Biochemist: The target is a cupin domain-containing protein from Chloroflexota: MDKTYPDPAPIVEAAAVAWSEHPRFRDIGMKSLLAADANPLAGVNIVRVPPTGVIGRHLHIKEIETVYVLSGQTMLTLGDSDYDFNVGQIVAIPAGLEHALVNTGSETVELLCIFTPPLS

The starting minibinder has 63 residues: REEEEEEEFEADNKERIKLFKRFKKRFLAKGDPEEQEAFKKFAERLGKRNPELFKLFMKKLKQ

Predicted complex (target, then binder):
């Protein structure tokens, strides 16, 4: 088996990926940066939450979700606890733990979301 | 007819209202002026961006 990397390299420019509506949450934008076909061990999305927007309470049965705040200010609910969760912060949300998020600021919140393993 | 539409709107926004109440409780119960001001600004934004949801939220706070 060749130990080569594609030419040109499949480098993803996030700014060039179009926003789509989040399949699960109303008024929430999403873009898929890396899917299972590119990395079978981790899925990578960016999620966009408008001011006063909400990602409702939910869980992922088998996936750990690692979330890094690219911009904005939020309240993150993990189980029964609430946390300030703002630009530059990161958390790993265990599989099976219910979580939710509110954009508490005046700017659009953008989140880098990494799922291990990929959601689909 | 109008009651059915109101019940559907309320059901569709139940989780949002719960989260807004959690946010209110977190930022107002401690008496921190900075956090209280942050909630007031949030409520203002909600009223501008989603007036019907804001009305529902205020109604549920009176309950």
């Amino acid at each position: 088996m060749d130990k080569t990397y594609p030419d040109p390299a499949p480098i993803v420019e996030a700014a060039a990926v179009a926003w789509s509506e989040h399949p699960r949450f109303r008024d929430i934008g999403m873009k898929s940066l890396l899917a299972a076909d590119a990395n079978p061990l981790a899925g990578v999305n960016i999620v966009r939450v408008p001011p006063t927007g909400v990602i409702g309470r939910h869980l992922h049965i088998k996936e750990i979700e690692t979330v890094y705040v690219l911009s904005g200010q939020t309240m993150l609910t993990l189980g029964d606890s609430d946390y300030d969760f703002n630009v530059g912060q990161i958390v790993a949300i265990p599989a099976g733990l219910e979580h939710a998020l509110v954009n508490t600021g005046s700017e659009t919140v953008e989140l880098l979301c990494i799922f291990t393993p990929p959601l689909s | 007819r109008e009651e059915e539409e109101e019940e559907e709107f309320e059901a569709d926004n139940k989780e949002r209202i719960k989260l807004f109440k959690r946010f209110k409780k977190r930022f107002l119960a401690k008496g921190d002026p900075e956090e209280q001001e942050a909630f007031k600004k949030f409520a203002e934004r909600l009223g501008k961006r989603n007036p019907e949801l804001f009305k529902l939220f205020m109604k549920k706070l009176k309950q």

Where do they meet?

Structural biologist: Two binder helices lie across the target's strands and adjoining loops. The target offers nonpolar surface at Val54, Met75, Ala100 and Val102, alongside Thr52, Thr104 and the acidic Asp80, Asp82 and Asp84. All structures and outcomes here are computed, with no experimental confirmation. Each variant is compared with the template, the best design so far.

Biochemist: Binder Leu19 rests against target Ala100 and Val102. Any binding benefit from phenylalanine in its place?

Structural biologist: None. It's a large predicted liability, and no reliable complex emerges. The ring may be too bulky for this spot.

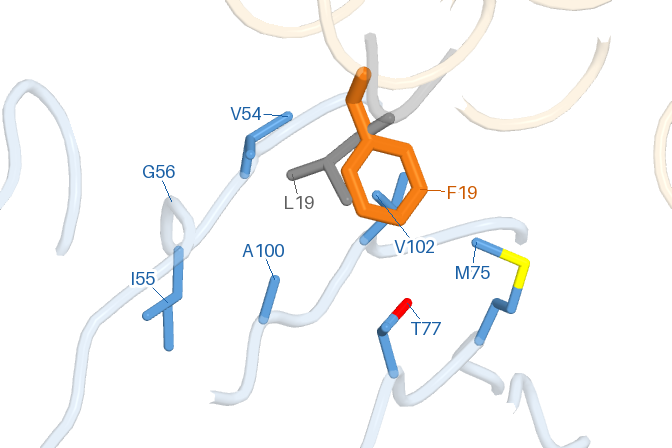
Phenylalanine (orange) in place of Leu19 (gray), with target residues in blue, including Ala100 and Val102. The close-ups each come from a single predicted structure, whose polar contacts are dashed; the discussion ignores those that don't recur across predictions.

Biochemist: Binder Lys18 has no lasting target contact. Does glutamate in its place leave binding intact?

Structural biologist: Yes, predicted binding is essentially untouched. The glutamate also stays clear of the target. Binder Lys30 gains a salt bridge to target Asp84, but the template stays unchanged.

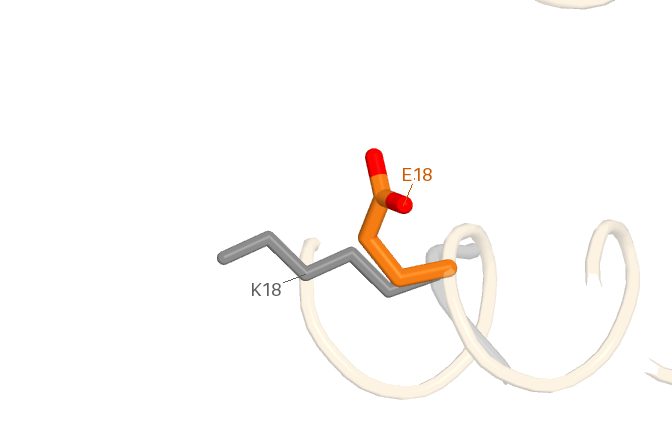
Glutamate in place of Lys18, with no target residue close enough to show.

Biochemist: Binder Glu15 grazes target Arg57, Arg16 lies on target Val54 near target Arg26, and Leu19 covers target Ala100 and Val102. Would aspartate, valine and alanine in their respective places leave binding unaffected?

Structural biologist: No, predicted binding drops sharply, with no dependable placement. Alanine may leave the nonpolar patch poorly covered, but the three effects can't be separated.

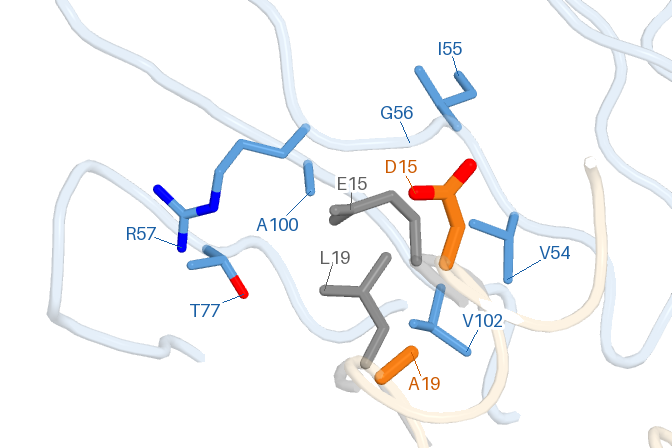
Alanine in place of Leu19 and aspartate in place of Glu15, overlaid on the earlier pose near target Arg57, Ala100 and Val102.

Biochemist: Binder Phe23 touches target Met75 and Thr104. Does leucine in its place make a better binder?

Structural biologist: Yes, in the prediction it does, and this becomes the template. Leucine touches the same residues, so the contacts don't explain the gain; perhaps its smaller shape fits more easily.

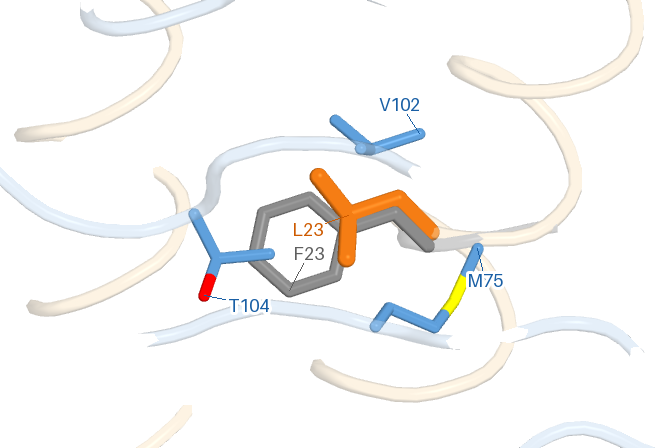
Leucine in place of Phe23, beside target Met75, Val102 and Thr104.

Biochemist: Any benefit from just aspartate in place of Glu15, which brushes target Arg57?

Structural biologist: No predicted benefit, no harm, so it isn't kept. The contact stays marginal, and binder Arg16 comes near the likewise positive target Arg26. This suggests the earlier triple suffers from its other replacements.

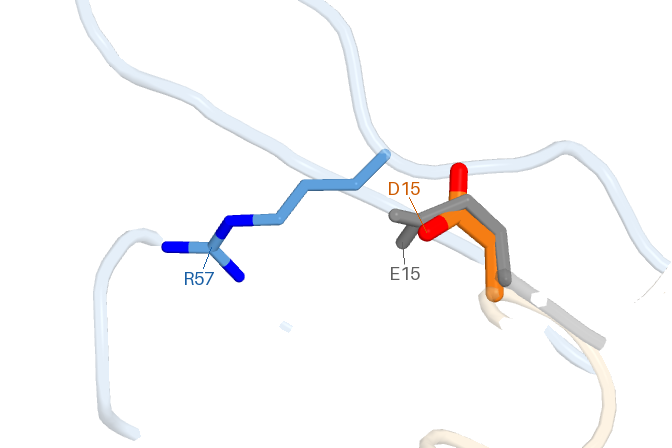
Aspartate in place of Glu15, near target Arg57.

Biochemist: Binder Lys48 makes no consistent target contact. Does glycine in its place leave binding intact?

Structural biologist: No, it severely impairs modelled binding and leaves the docking uncertain. Contacts don't explain that, though glycine's flexibility may destabilize the second helix.

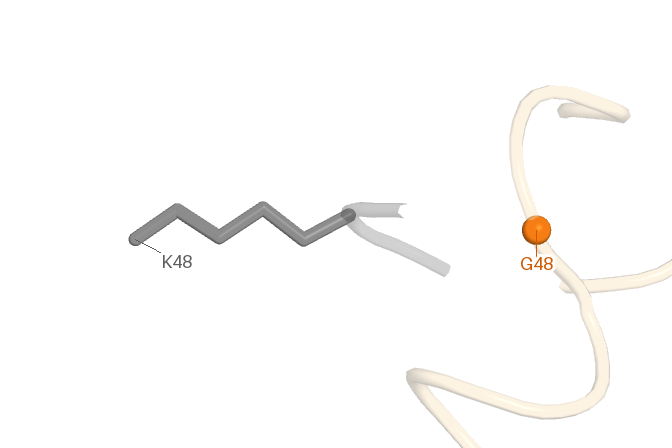
Glycine in place of Lys48, overlaid on the earlier pose with no target residue nearby.

Biochemist: Is it true that arginine in place of Leu19, over target Ala100 and Val102, would leave binding unaffected?

Structural biologist: No, binding is expected to fall steeply, and no convincing complex forms. Burying a charge there is probably costly. Together with phenylalanine, this suggests a need for moderate nonpolar bulk.

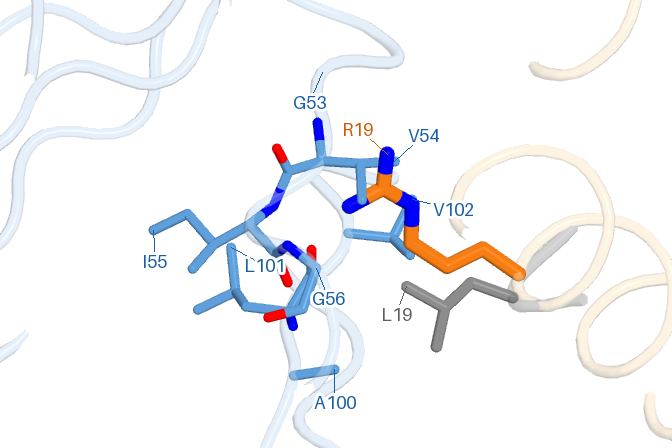
Arginine in place of Leu19, overlaid on the earlier pose near target Val54, Ala100 and Val102.

Biochemist: Binder Leu23 meets target Met75 and Thr104. Does methionine in its place make a better binder?

Structural biologist: No, a far worse one by prediction, with no trustworthy placement. Hydrophobicity alone seems insufficient; the longer, more flexible chain may fit less well.

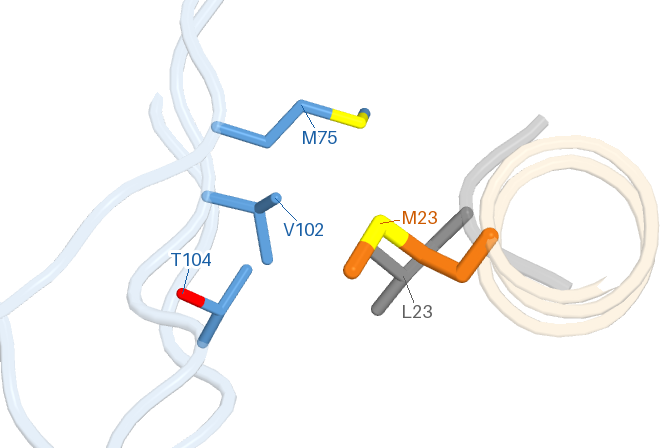
Methionine in place of Leu23, beside target Met75, Val102 and Thr104.

Biochemist: Binder Phe42 sits against target Thr52, Val102 and Thr104. Any benefit from tryptophan in its place?

Structural biologist: Neither benefit nor harm is predicted, so phenylalanine stays. Tryptophan keeps those contacts and hydrogen bonds to the backbone of target Asn103. Binder Asn13 hydrogen bonds to target Arg26, but binder Arg16 approaches that positive charge and binder Arg45 loses its packing against target Gly105. These changes may cancel.

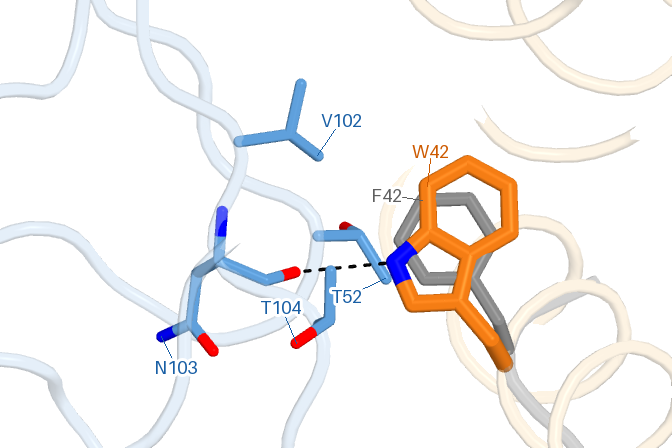
Tryptophan in place of Phe42, beside target Thr52, Val102, Asn103 and Thr104.

Biochemist: Binder Leu46 leans on target Thr52. Does tryptophan in its place leave binding intact?

Structural biologist: No, it greatly impairs predicted binding. Tryptophan still touches that threonine, while target Arg26 gains a hydrogen bond with binder Asn13 and has binder Arg16 nearby. The contacts don't explain the loss.

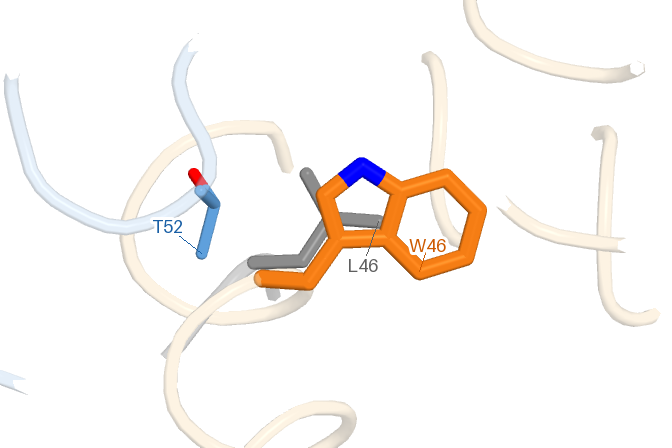
Tryptophan in place of Leu46, beside target Thr52.

Biochemist: Binder Arg22 forms a salt bridge with target Asp82 and a hydrogen bond to the target backbone at Asp80. Binder Arg45 bonds to that backbone at Thr104 and Gly105, and binder Arg49 at Pro51. Would tyrosine, leucine and tryptophan in their respective places leave binding unaffected?

Structural biologist: No, computed binding plunges, and the binder has no settled position. Losing several polar anchors is a plausible cause, though no single replacement can be blamed.

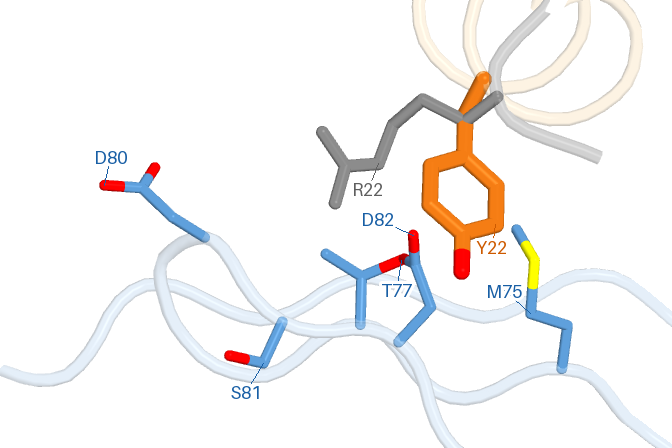
Tyrosine in place of Arg22, overlaid on the earlier pose near target Asp80 and Asp82.

Biochemist: Does proline in place of Leu23, against target Met75 and Thr104, make a better binder?

Structural biologist: No, a much worse one is predicted, without a credible complex. Proline lacks the backbone amide hydrogen and probably distorts the first helix.

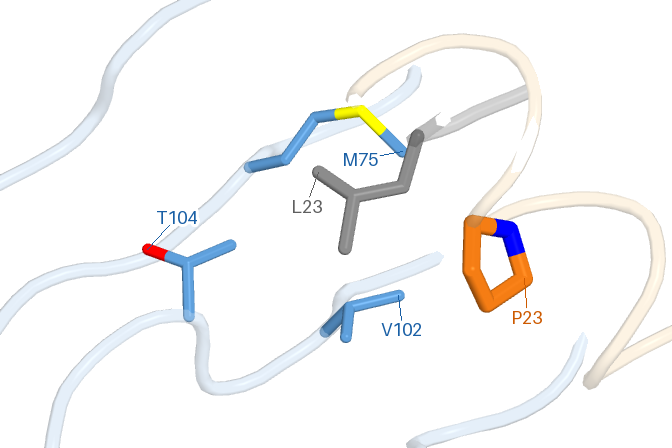
Proline in place of Leu23, overlaid on the earlier pose near target Met75, Val102 and Thr104.

Biochemist: Any benefit from threonine in place of Arg22, the partner of target Asp80 and Asp82?

Structural biologist: None. It's a major predicted liability. Threonine makes no stable target contact, presumably because it lacks both the reach and the positive charge that suit this acidic edge.

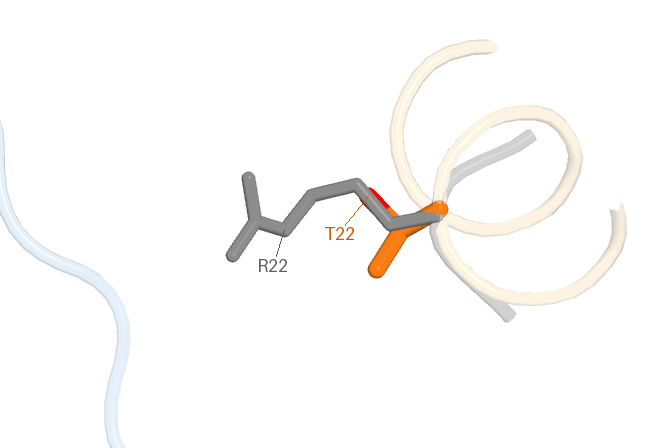
Threonine in place of Arg22, with the old binder overlaid on the new pose and no target residue close enough to show.

Biochemist: Binder Arg26 lies along target Met75, Asp82 and Tyr83 and pairs with target Asp84. Binder Phe27 grazes target Thr104, and Phe42 covers target Thr52, Val102 and Thr104. Do glutamine, methionine and tyrosine in their respective places leave binding intact?

Structural biologist: No, they badly impair modelled binding, leaving the arrangement uncertain. Losing the salt bridge or disturbing the aromatic packing could each contribute.

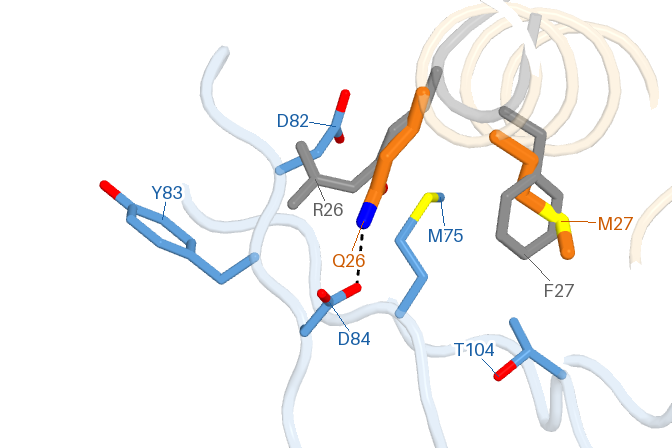
Glutamine in place of binder Arg26 and methionine in place of Phe27, near target Met75, Asp84 and Thr104.

Biochemist: Binder Arg45 hydrogen bonds to the target backbone at Thr104 and Gly105 and rests along Gly105 and Ser106. Is it true that tryptophan in its place would leave binding unaffected?

Structural biologist: No, predicted binding drops heavily, with no reliable docking. Tryptophan probably cannot reproduce arginine's multiple hydrogen bonds to this loop.

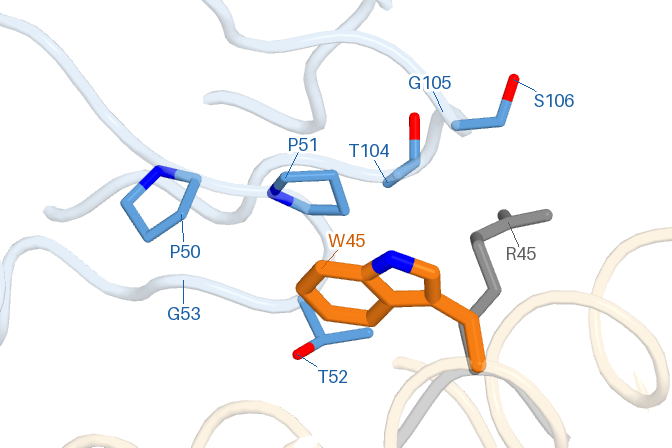
Tryptophan in place of Arg45, overlaid on the earlier pose near target Thr104, Gly105 and Ser106.

Biochemist: Binder Arg26 bridges to target Asp84 and bonds to the backbone of target Asp82, while binder Glu35 and Ala38 have no regular target contact. Do histidine, lysine and methionine in their respective places make a better binder?

Structural biologist: Yes, by prediction they do, and all three enter the template. Histidine loses the backbone bond but keeps the packing against target Met75, Asp82 and Tyr83, and hydrogen bonds to target Asp84. Lysine now supplies the salt bridge to that aspartate, and methionine brushes target Gln73. Better charge matching may help, but the credit belongs to the set.

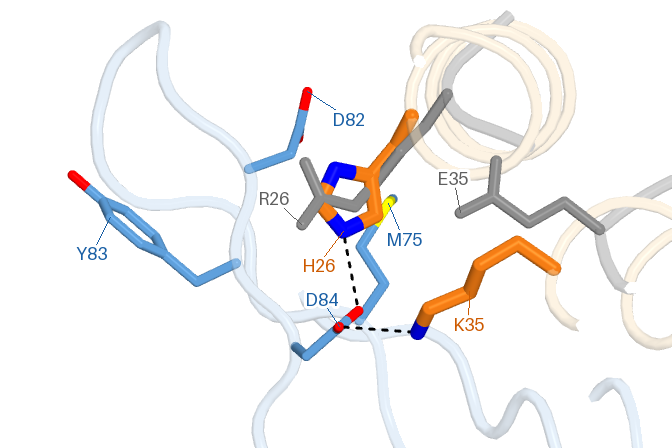
Histidine in place of binder Arg26 and lysine in place of Glu35, near target Met75, Asp82, Tyr83 and Asp84.

Biochemist: Binder Glu15 skims target Arg57, Leu23 meets target Met75 and Thr104, and Arg49 bonds to the backbone of target Pro51. Any benefit from alanine, isoleucine and glutamate in their respective places?

Structural biologist: None. Together they're a predicted liability. Alanine loses touch, isoleucine adds target Val102, and glutamate only grazes target Pro51 and Thr52. The lost backbone bond may matter, though it isn't isolated.

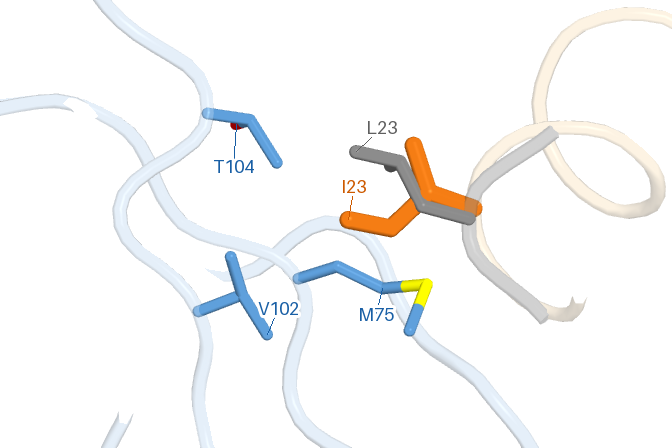
Isoleucine in place of Leu23, beside target Met75, Val102 and Thr104.

Biochemist: Binder Asp12 brushes target Arg26, Arg16 lies near that arginine and on target Val54, and Phe42 covers target Thr52, Val102 and Thr104. Do histidine, valine and alanine in their respective places leave binding intact?

Structural biologist: No, they strongly impair predicted binding. Histidine rests on target Arg26 and valine keeps target Val54, but alanine scarcely reaches the two threonines. Among other shifts, binder Phe20 moves from target Val54 to Thr52, and binder Arg49 loses its packing against target Pro51. Removing the ring is a likely contributor, though it isn't tested alone.

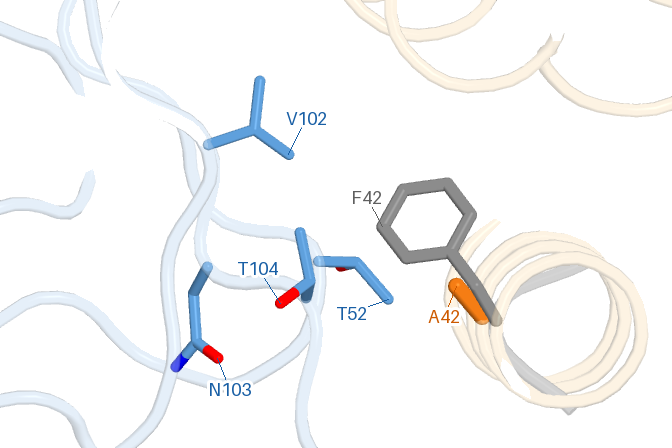
Alanine in place of Phe42, near target Thr52, Val102 and Thr104.

Biochemist: Would phenylalanine back in place of Leu23, against target Met75 and Thr104, leave binding unaffected?

Structural biologist: No, predicted binding drops. The ring keeps both contacts, but binder Phe27 loses its packing against target Thr104, perhaps through crowding. Leucine stays.

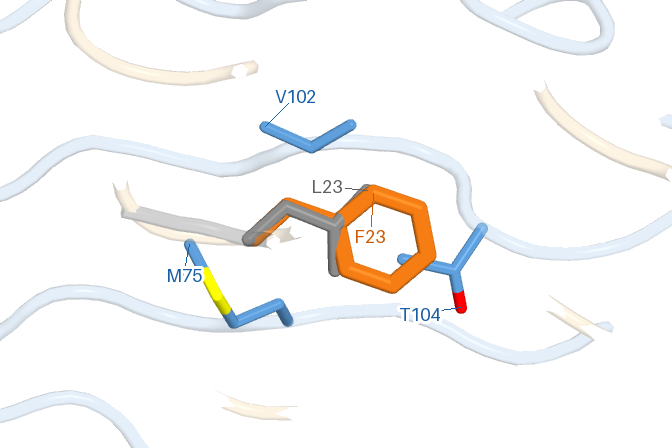
Phenylalanine in place of Leu23, beside target Met75, Val102 and Thr104.

Biochemist: Which design comes out best overall?

Structural biologist: The one with leucine in place of Phe23, histidine in place of Arg26, lysine in place of Glu35 and methionine in place of Ala38. Its predicted binding is far better than the starting design's, and its interface is modelled with confidence: REEEEEEEFEADNKERIKLFKRLKKHFLAKGDPEKQEMFKKFAERLGKRNPELFKLFMKKLKQ

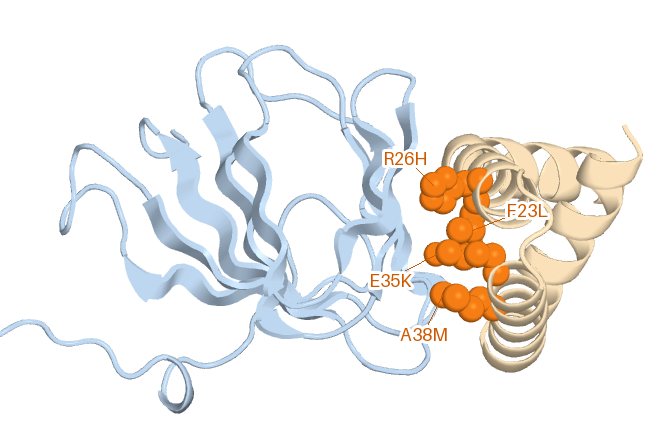
The final complex, with the target pale blue, the binder pale orange and the side chains that differ from the start as orange spheres.

Biochemist: So what does this target want from a binder?

Structural biologist: The predictions favor closely fitted nonpolar side chains: binder Leu19 over target Ala100 and Val102, Leu23 against target Met75 and Thr104, and Leu46 on target Thr52. Binder position 42 accepts phenylalanine or tryptophan.

Around that core, they favor positive charges and hydrogen bond donors. Binder Arg22 pairs with target Asp82, the His26 and Lys35 combination engages target Asp84, and Arg45 and Arg49 reach the target's loop backbones. Of these, only Arg22 and Arg45 are supported by single replacements.

They disfavor a ring or a positive charge at binder position 19, methionine or phenylalanine at 23, and tryptophan at 45 or 46. They also argue against helix breakers, whether proline at the interface or glycine at position 48, where the original side chain has no lasting contact with the target.